# Mutational analysis of a nanobody against a carrier domain-containing protein

The starting design is a 126-residue nanobody that sits against a largely helical surface of a carrier domain-containing protein from Actinomycetes.

Target sequence: MTTTEQTEAIRTQVRAYLTEELATPVADDLNIFGAGLANSLFTIQLVTYVERAFGVQVGTDELDEVHFCSVDAITAFVAAKPARSVA

Starting nanobody: QVQLVESGGGSVQAGGSLRLSCAASGNTSSIIIVGWFRQAPGKEREGVAALEVADGNTYYADSVKGRFTVSLDNAKNTVYLQMNSLKPEDTALYYCAAMVRLRGSSPPGRGLKLYWGQGTQVTVSA

Co-folded model of the target and the binder:
Amino acid sequence: MTTTEQTEAIRTQVRAYLTEELATPVADDLNIFGAGLANSLFTIQLVTYVERAFGVQVGTDELDEVHFCSVDAITAFVAAKPARSVA
Amino acid sequence: QVQLVESGGGSVQAGGSLRLSCAASGNTSSIIIVGWFRQAPGKEREGVAALEVADGNTYYADSVKGRFTVSLDNAKNTVYLQMNSLKPEDTALYYCAAMVRLRGSSPPGRGLKLYWGQGTQVTVSA
């Protein structure tokens, strides 16, 4: 339950970011590269945003279009990062 | 594995021009995108321009279109940002970034790595 709530919070935040930056509503499963909405400049900005907003590091083998192509993909990538344990 | 060194920053009056350079060294043949970013005091870092190495395609932020030009000298492994008609609003620390395609890593997670330079200051006086 808490994990589901955390994932939905991430999704809401990512959706809001992409909607604002691309100046159009984006469906959660829309591939923003395939739709021509994202370019090479935006790609670097997006990676930087994800690291800063969610406190994660995008590793050398993790910067992949499959991880960043949509709201759903970014959400899954962030949610799969190790969570801090509640001791 | 890739190092980026920016140069060419300085102070200039509004309406003037500067040319920034980003010299790349190391495994430069794997660079696929080079970009310029800037951060003004009290603002978020923002994208300025990018160049795709394979096709030569370029992209610009709306605020710099028609004034800034990004280009590549493959022989020198150097990317340039020509900044014309400079405004006080262009005052910022300018960073070069390179996106590198990784090959020969562990099979899972083929990907890209982002490298940053340390930045060069551009100051435009009214």

Residues are numbered sequentially along each chain, not by an antibody scheme. All structures and outcomes here come from computational prediction, not from experiment.

Framework residues F37 and W116 and CDR3 residue L114 cover target I44, while framework E44 forms a salt bridge with target R52. CDR1 and CDR2 meet the target around S40, and CDR3 reaches target T60 and L63. Each mutant is built on and compared with the baseline, the best design so far. Mutations always refer to the nanobody.

## Y59→R/L114→R

With Y59→R/L114→R, affinity will probably decrease. Y59 in CDR2 rests on target N39 and S40, and L114 on target I44. The mutant has no reliable pose, but charge beside the hydrophobic I44 is a plausible cost.

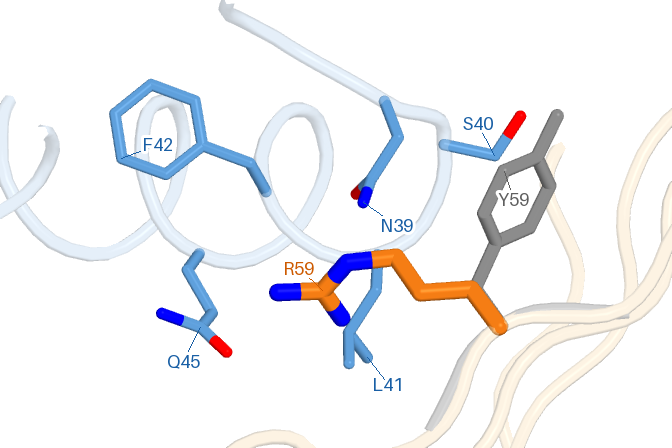
Y59→R overlaid on the baseline pose near target N39, S40, L41, F42 and Q45, with the old side chain gray, the new one orange and target residues blue. Here and below, any dashes link polar atoms that lie close in one sampled model; only those that persist from model to model count as bonds in the text.

## E52→Y/L102→Q

Weaker binding is computed for E52→Y/L102→Q. E52 in CDR2 hydrogen-bonds to target S40, and L102 in CDR3 lies against target T60. No dependable pose emerges; the bulky tyrosine may be unable to reproduce that bond.

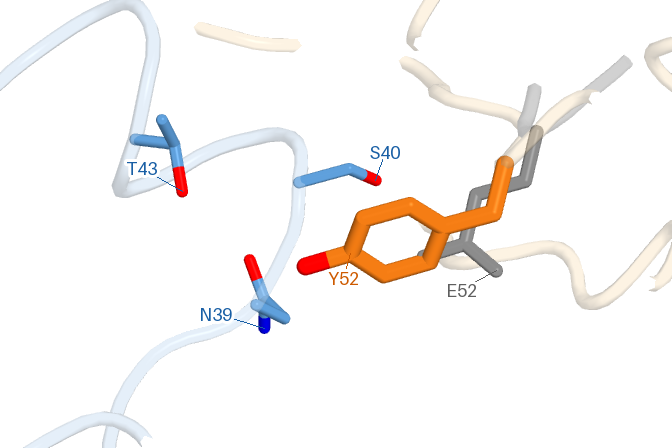
E52→Y near target N39, S40 and T43.

## G111→N/L114→V

G111→N/L114→V is predicted to be unfavorable. G111 in CDR3 only grazes target L63. The mutant's placement is uncertain, but asparagine could restrict the loop, and valine could be too short to cover target I44.

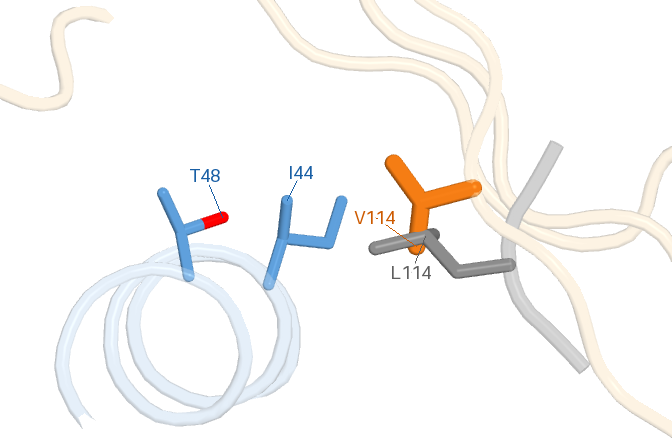
L114→V near target I44 and T48.

## A50→L/Y59→G

The A50→L/Y59→G mutant should bind less avidly than the baseline. A50 in CDR2 contacts target L41. Leucine adds bulk there, while glycine removes the ring lying on target N39 and S40. Without a credible pose, either could be responsible.

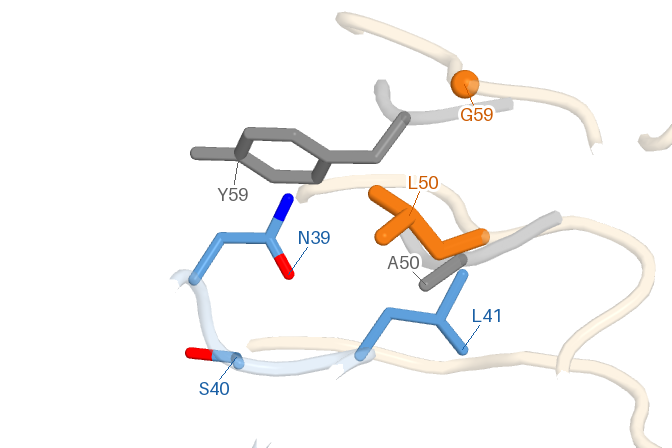
A50→L/Y59→G near target N39, S40 and L41.

## M99→L/L114→R

In predicted binding, M99→L/L114→R is a step backward. M99 in CDR3 touches target T43 and L63, and the mutant cannot be placed reliably. Both R114 mutants fare worse, consistent with a penalty for charge near target I44.

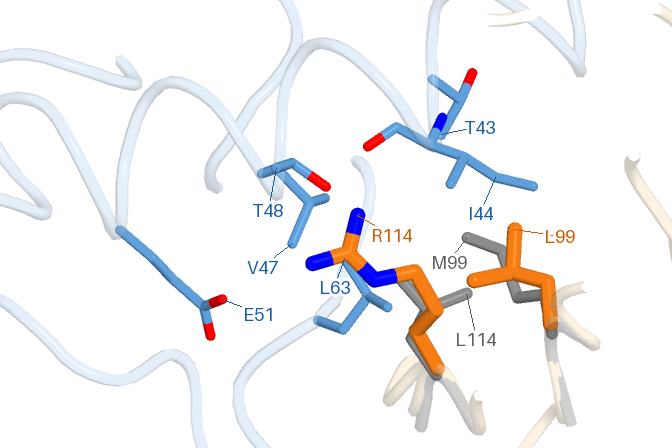
M99→L/L114→R overlaid on the baseline pose near target T43, I44, V47, T48, E51 and L63.

## I33→G/L102→K

After I33→G/L102→K, affinity will probably stay about the same. The side chains replaced touch target S40 (I33, in CDR1) and T60 (L102). The mutant's pose is uncertain, so contacts cannot explain the tie.

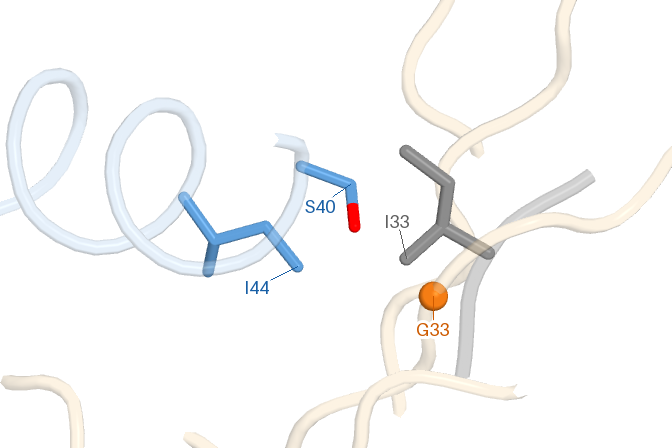
I33→G near target S40 and I44.

## I33→R/L112→W

The computation gives weaker binding for I33→R/L112→W. L112 in CDR3 contacts target L63 through both its side chain and a backbone hydrogen bond. No trustworthy pose results; tryptophan may crowd this pairing, or arginine may fit poorly beside target S40.

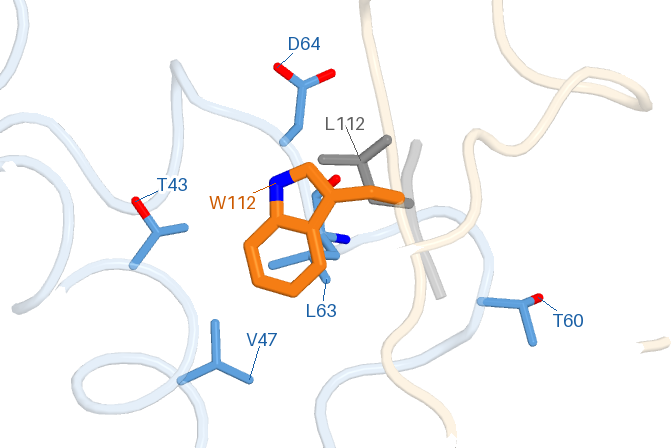
L112→W overlaid on the baseline pose near target T43, V47, T60, L63 and D64.

## R110→K/L114→Y

The modelled effect of R110→K/L114→Y is unfavorable. R110 in CDR3 just brushes target D64, and lysine keeps its charge. Although the pose is unresolved, the tyrosine ring beside target I44 seems the likelier liability.

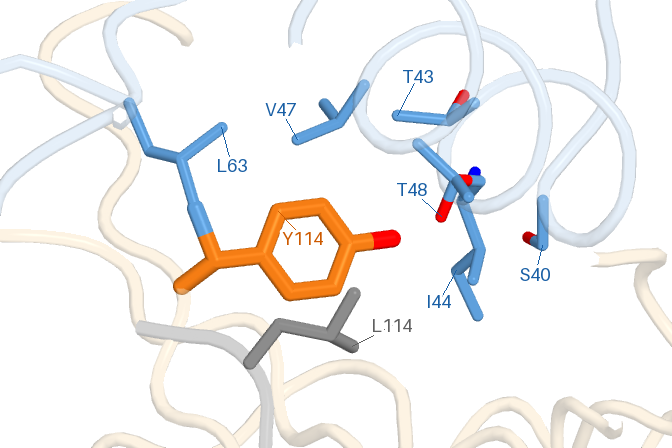
L114→Y near target S40, T43, I44, V47, T48 and L63.

## E52→Y/L112→T

The nanobody with E52→Y/L112→T should bind less avidly than the baseline. It gives up the carboxylate that bonds to target S40 and shortens the side chain on target L63. Either could matter, and no firm pose distinguishes them.

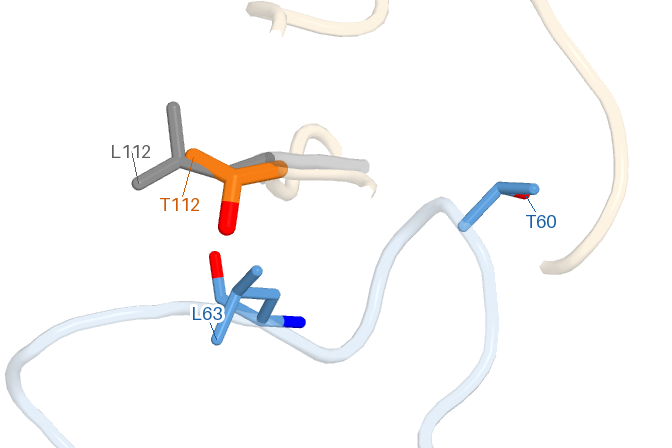
L112→T overlaid on the baseline pose near target T60 and L63.

## I33→H/Y59→Q

I33→H/Y59→Q brings neither a clear gain nor a loss in predicted binding. H33 adds a hydrogen bond to target S40, and Q59 trades contact with S40 for packing and a bond to the backbone of target L41. A50 now reaches S40, but E52 loses it altogether, so the changes may cancel.

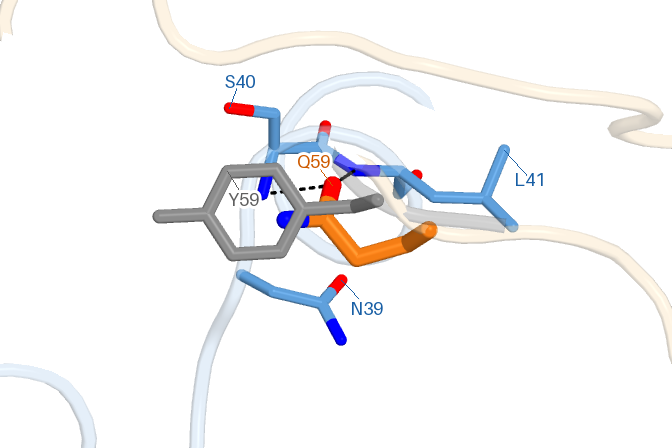
Y59→Q near target N39, S40 and L41.

## A50→I/L102→F

With A50→I/L102→F, affinity will probably increase greatly. I50 spans target S40 and L41, where alanine reaches only L41, and I33, E52 and Y59 cease packing against S40. F102 makes only slight contact with target T60.

Elsewhere, nanobody E44 gains target Y49, M99 gains target I44, and the L112 backbone bonds to target T60. The contacts suggest that isoleucine fills space and reseats the interface, though F102 may contribute. This mutant becomes the baseline.

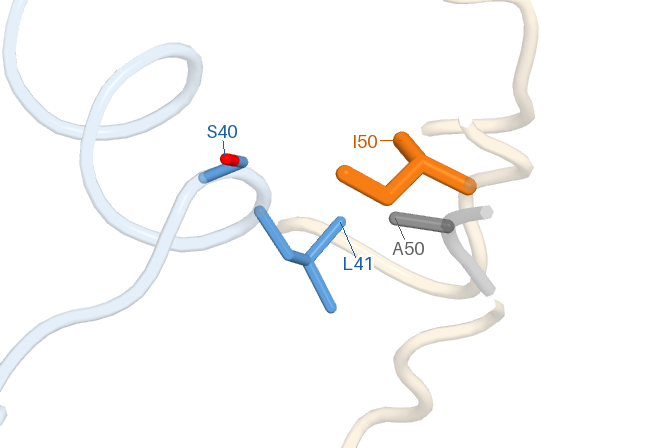
A50→I near target S40 and L41.

## R110→G/L112→A

Binding is computed to weaken with R110→G/L112→A. Position 110 loses its marginal contact with target T60 and D61. A112 keeps the backbone bond to T60 but no longer reaches target L63, suggesting that side-chain length matters here.

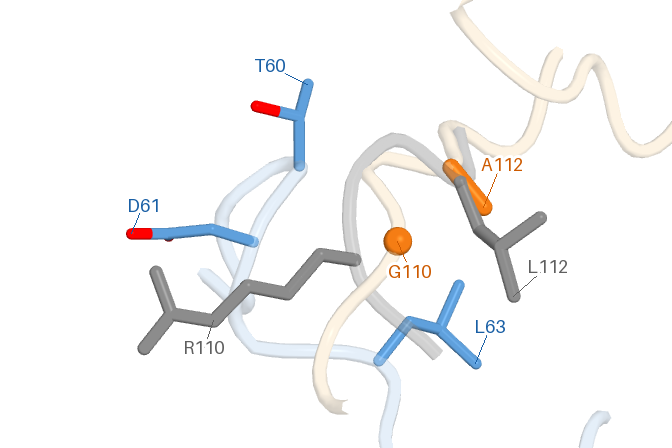
R110→G/L112→A near target T60, D61 and L63.

## Y59→L/L114→I

Y59→L/L114→I is favorable in the prediction. L59 retains contact with target N39, although E52 loses its hydrogen bond to target S40. I114 keeps leucine's contacts with target I44 and L63 and adds V47, so its branching may suit this hydrophobic patch better. Both mutations are carried forward.

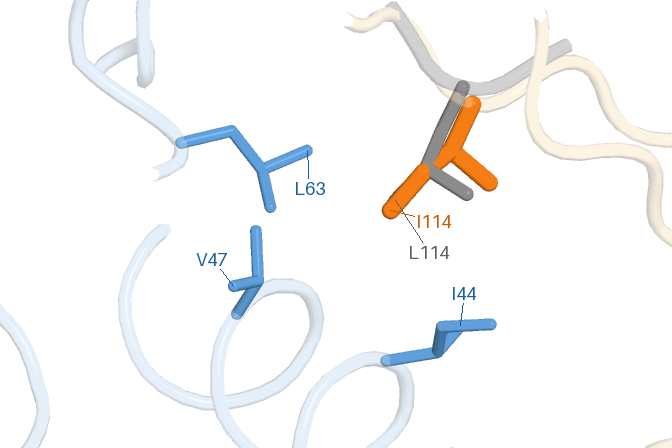
L114→I near target I44, V47 and L63.

## I50→V/F102→W

The I50→V/F102→W mutant should bind far less avidly than the baseline. Valine removes a carbon over target S40 and L41, and tryptophan enlarges the ring that now rests on target T60. With no convincing pose, the cause remains open.

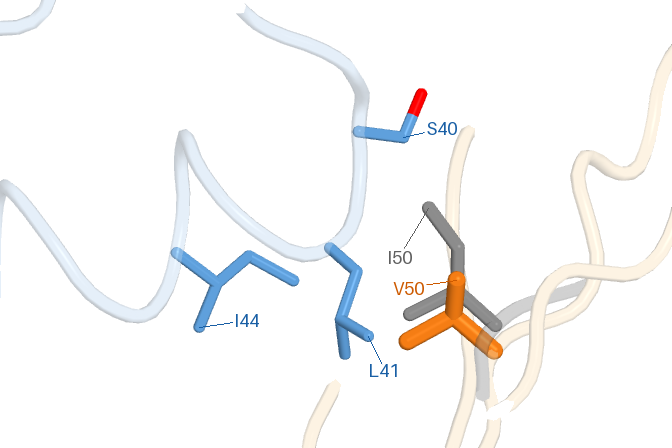
I50→V near target S40, L41 and I44.

## L59→Y/L112→K

In predicted binding, L59→Y/L112→K improves on the baseline. The restored Y59 still contacts target N39, and the hydrogen bond from E52 to target S40 returns. K112 preserves both the backbone bond to target T60 and the packing on L63, presumably through its aliphatic stem. No salt bridge appears for the lysine. This mutant is the new baseline.

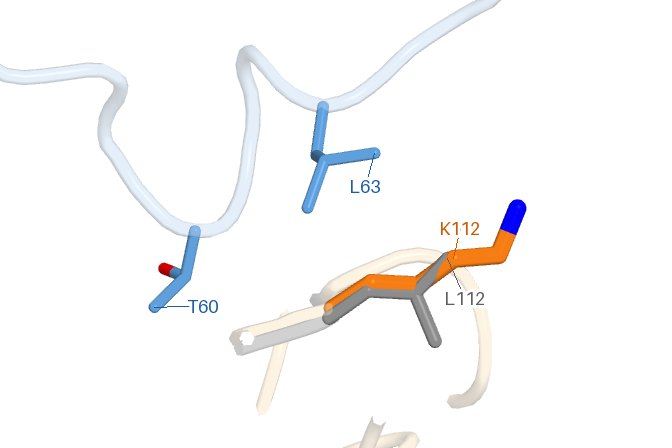
L112→K near target T60 and L63.

## I50→A/K112→W

Following I50→A/K112→W, affinity will probably fall sharply. A50 loses target S40. W112 touches target F33, T43, L63, D64, E65 and F68, but the backbone bond to T60 disappears and the pose shifts. Nanobody E44 leaves target Y49, M99 trades target L63 for T43, and I33 and Y59 return to S40. The wider contact apparently cannot compensate for this reseating.

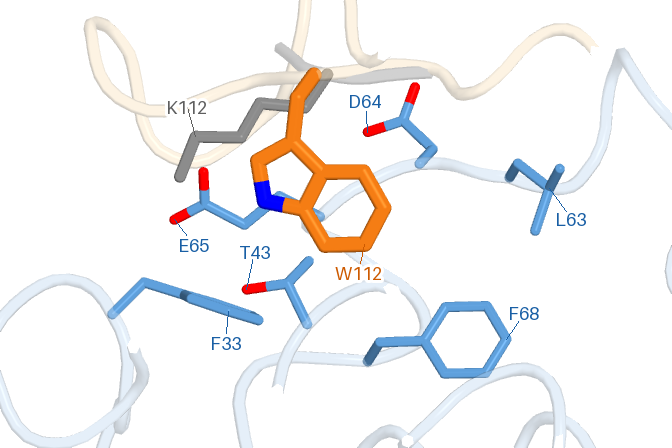
K112→W, with the baseline overlaid on the new pose, near target F33, T43, L63, D64, E65 and F68.

## I50→V/I114→M

Weaker binding is predicted for I50→V/I114→M. M114 contacts target I44 and L63 just as I114 does, whereas V50 keeps target L41 but loses S40. The shorter reach at position 50 is the visible difference, though methionine's flexibility may also cost something.

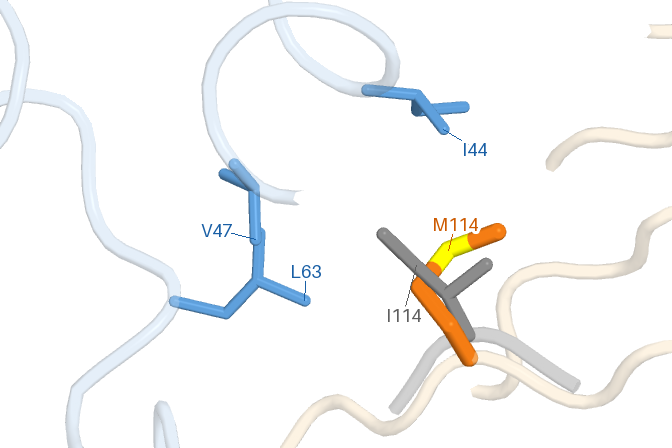
I114→M near target I44, V47 and L63.

## The resulting design and what the target favors

The best design carries A50→I/L102→F/L112→K/L114→I. It has a confidently modelled interface and is predicted to bind far better than the starting nanobody.

Final sequence: QVQLVESGGGSVQAGGSLRLSCAASGNTSSIIIVGWFRQAPGKEREGVAILEVADGNTYYADSVKGRFTVSLDNAKNTVYLQMNSLKPEDTALYYCAAMVRFRGSSPPGRGKKIYWGQGTQVTVSA

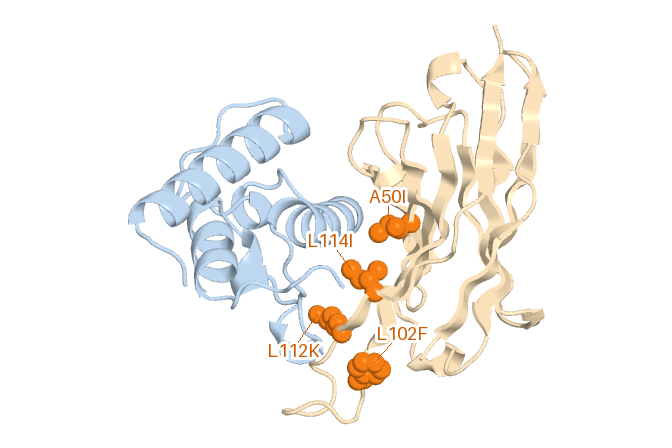
The final complex, with the target pale blue, the nanobody pale orange and side chains that differ from the start as orange spheres.

Because all mutations come in pairs, individual preferences are inferences. The predictions favor a hydrophobic core around target L41, I44 and L63, supplied by nanobody F37, I50, M99, I114 and W116. Isoleucine appears best at position 50, where it spans target S40 and L41, and at 114. Position 112 seems to need a side chain long enough to reach target L63, such as leucine or lysine, without disturbing the backbone bond to T60. F102 accompanies the largest predicted gain, but its role is unclear.

Polar contacts frame this core: nanobody E44 pairs with target R52, the G47 backbone bonds to target Q45, and E52 bonds to target S40 while Y59 rests on N39. The predictions disfavor mutants that shrink I50, put tyrosine at 52, place tryptophan or a short residue at 112, or bring arginine, tyrosine, valine or methionine to 114.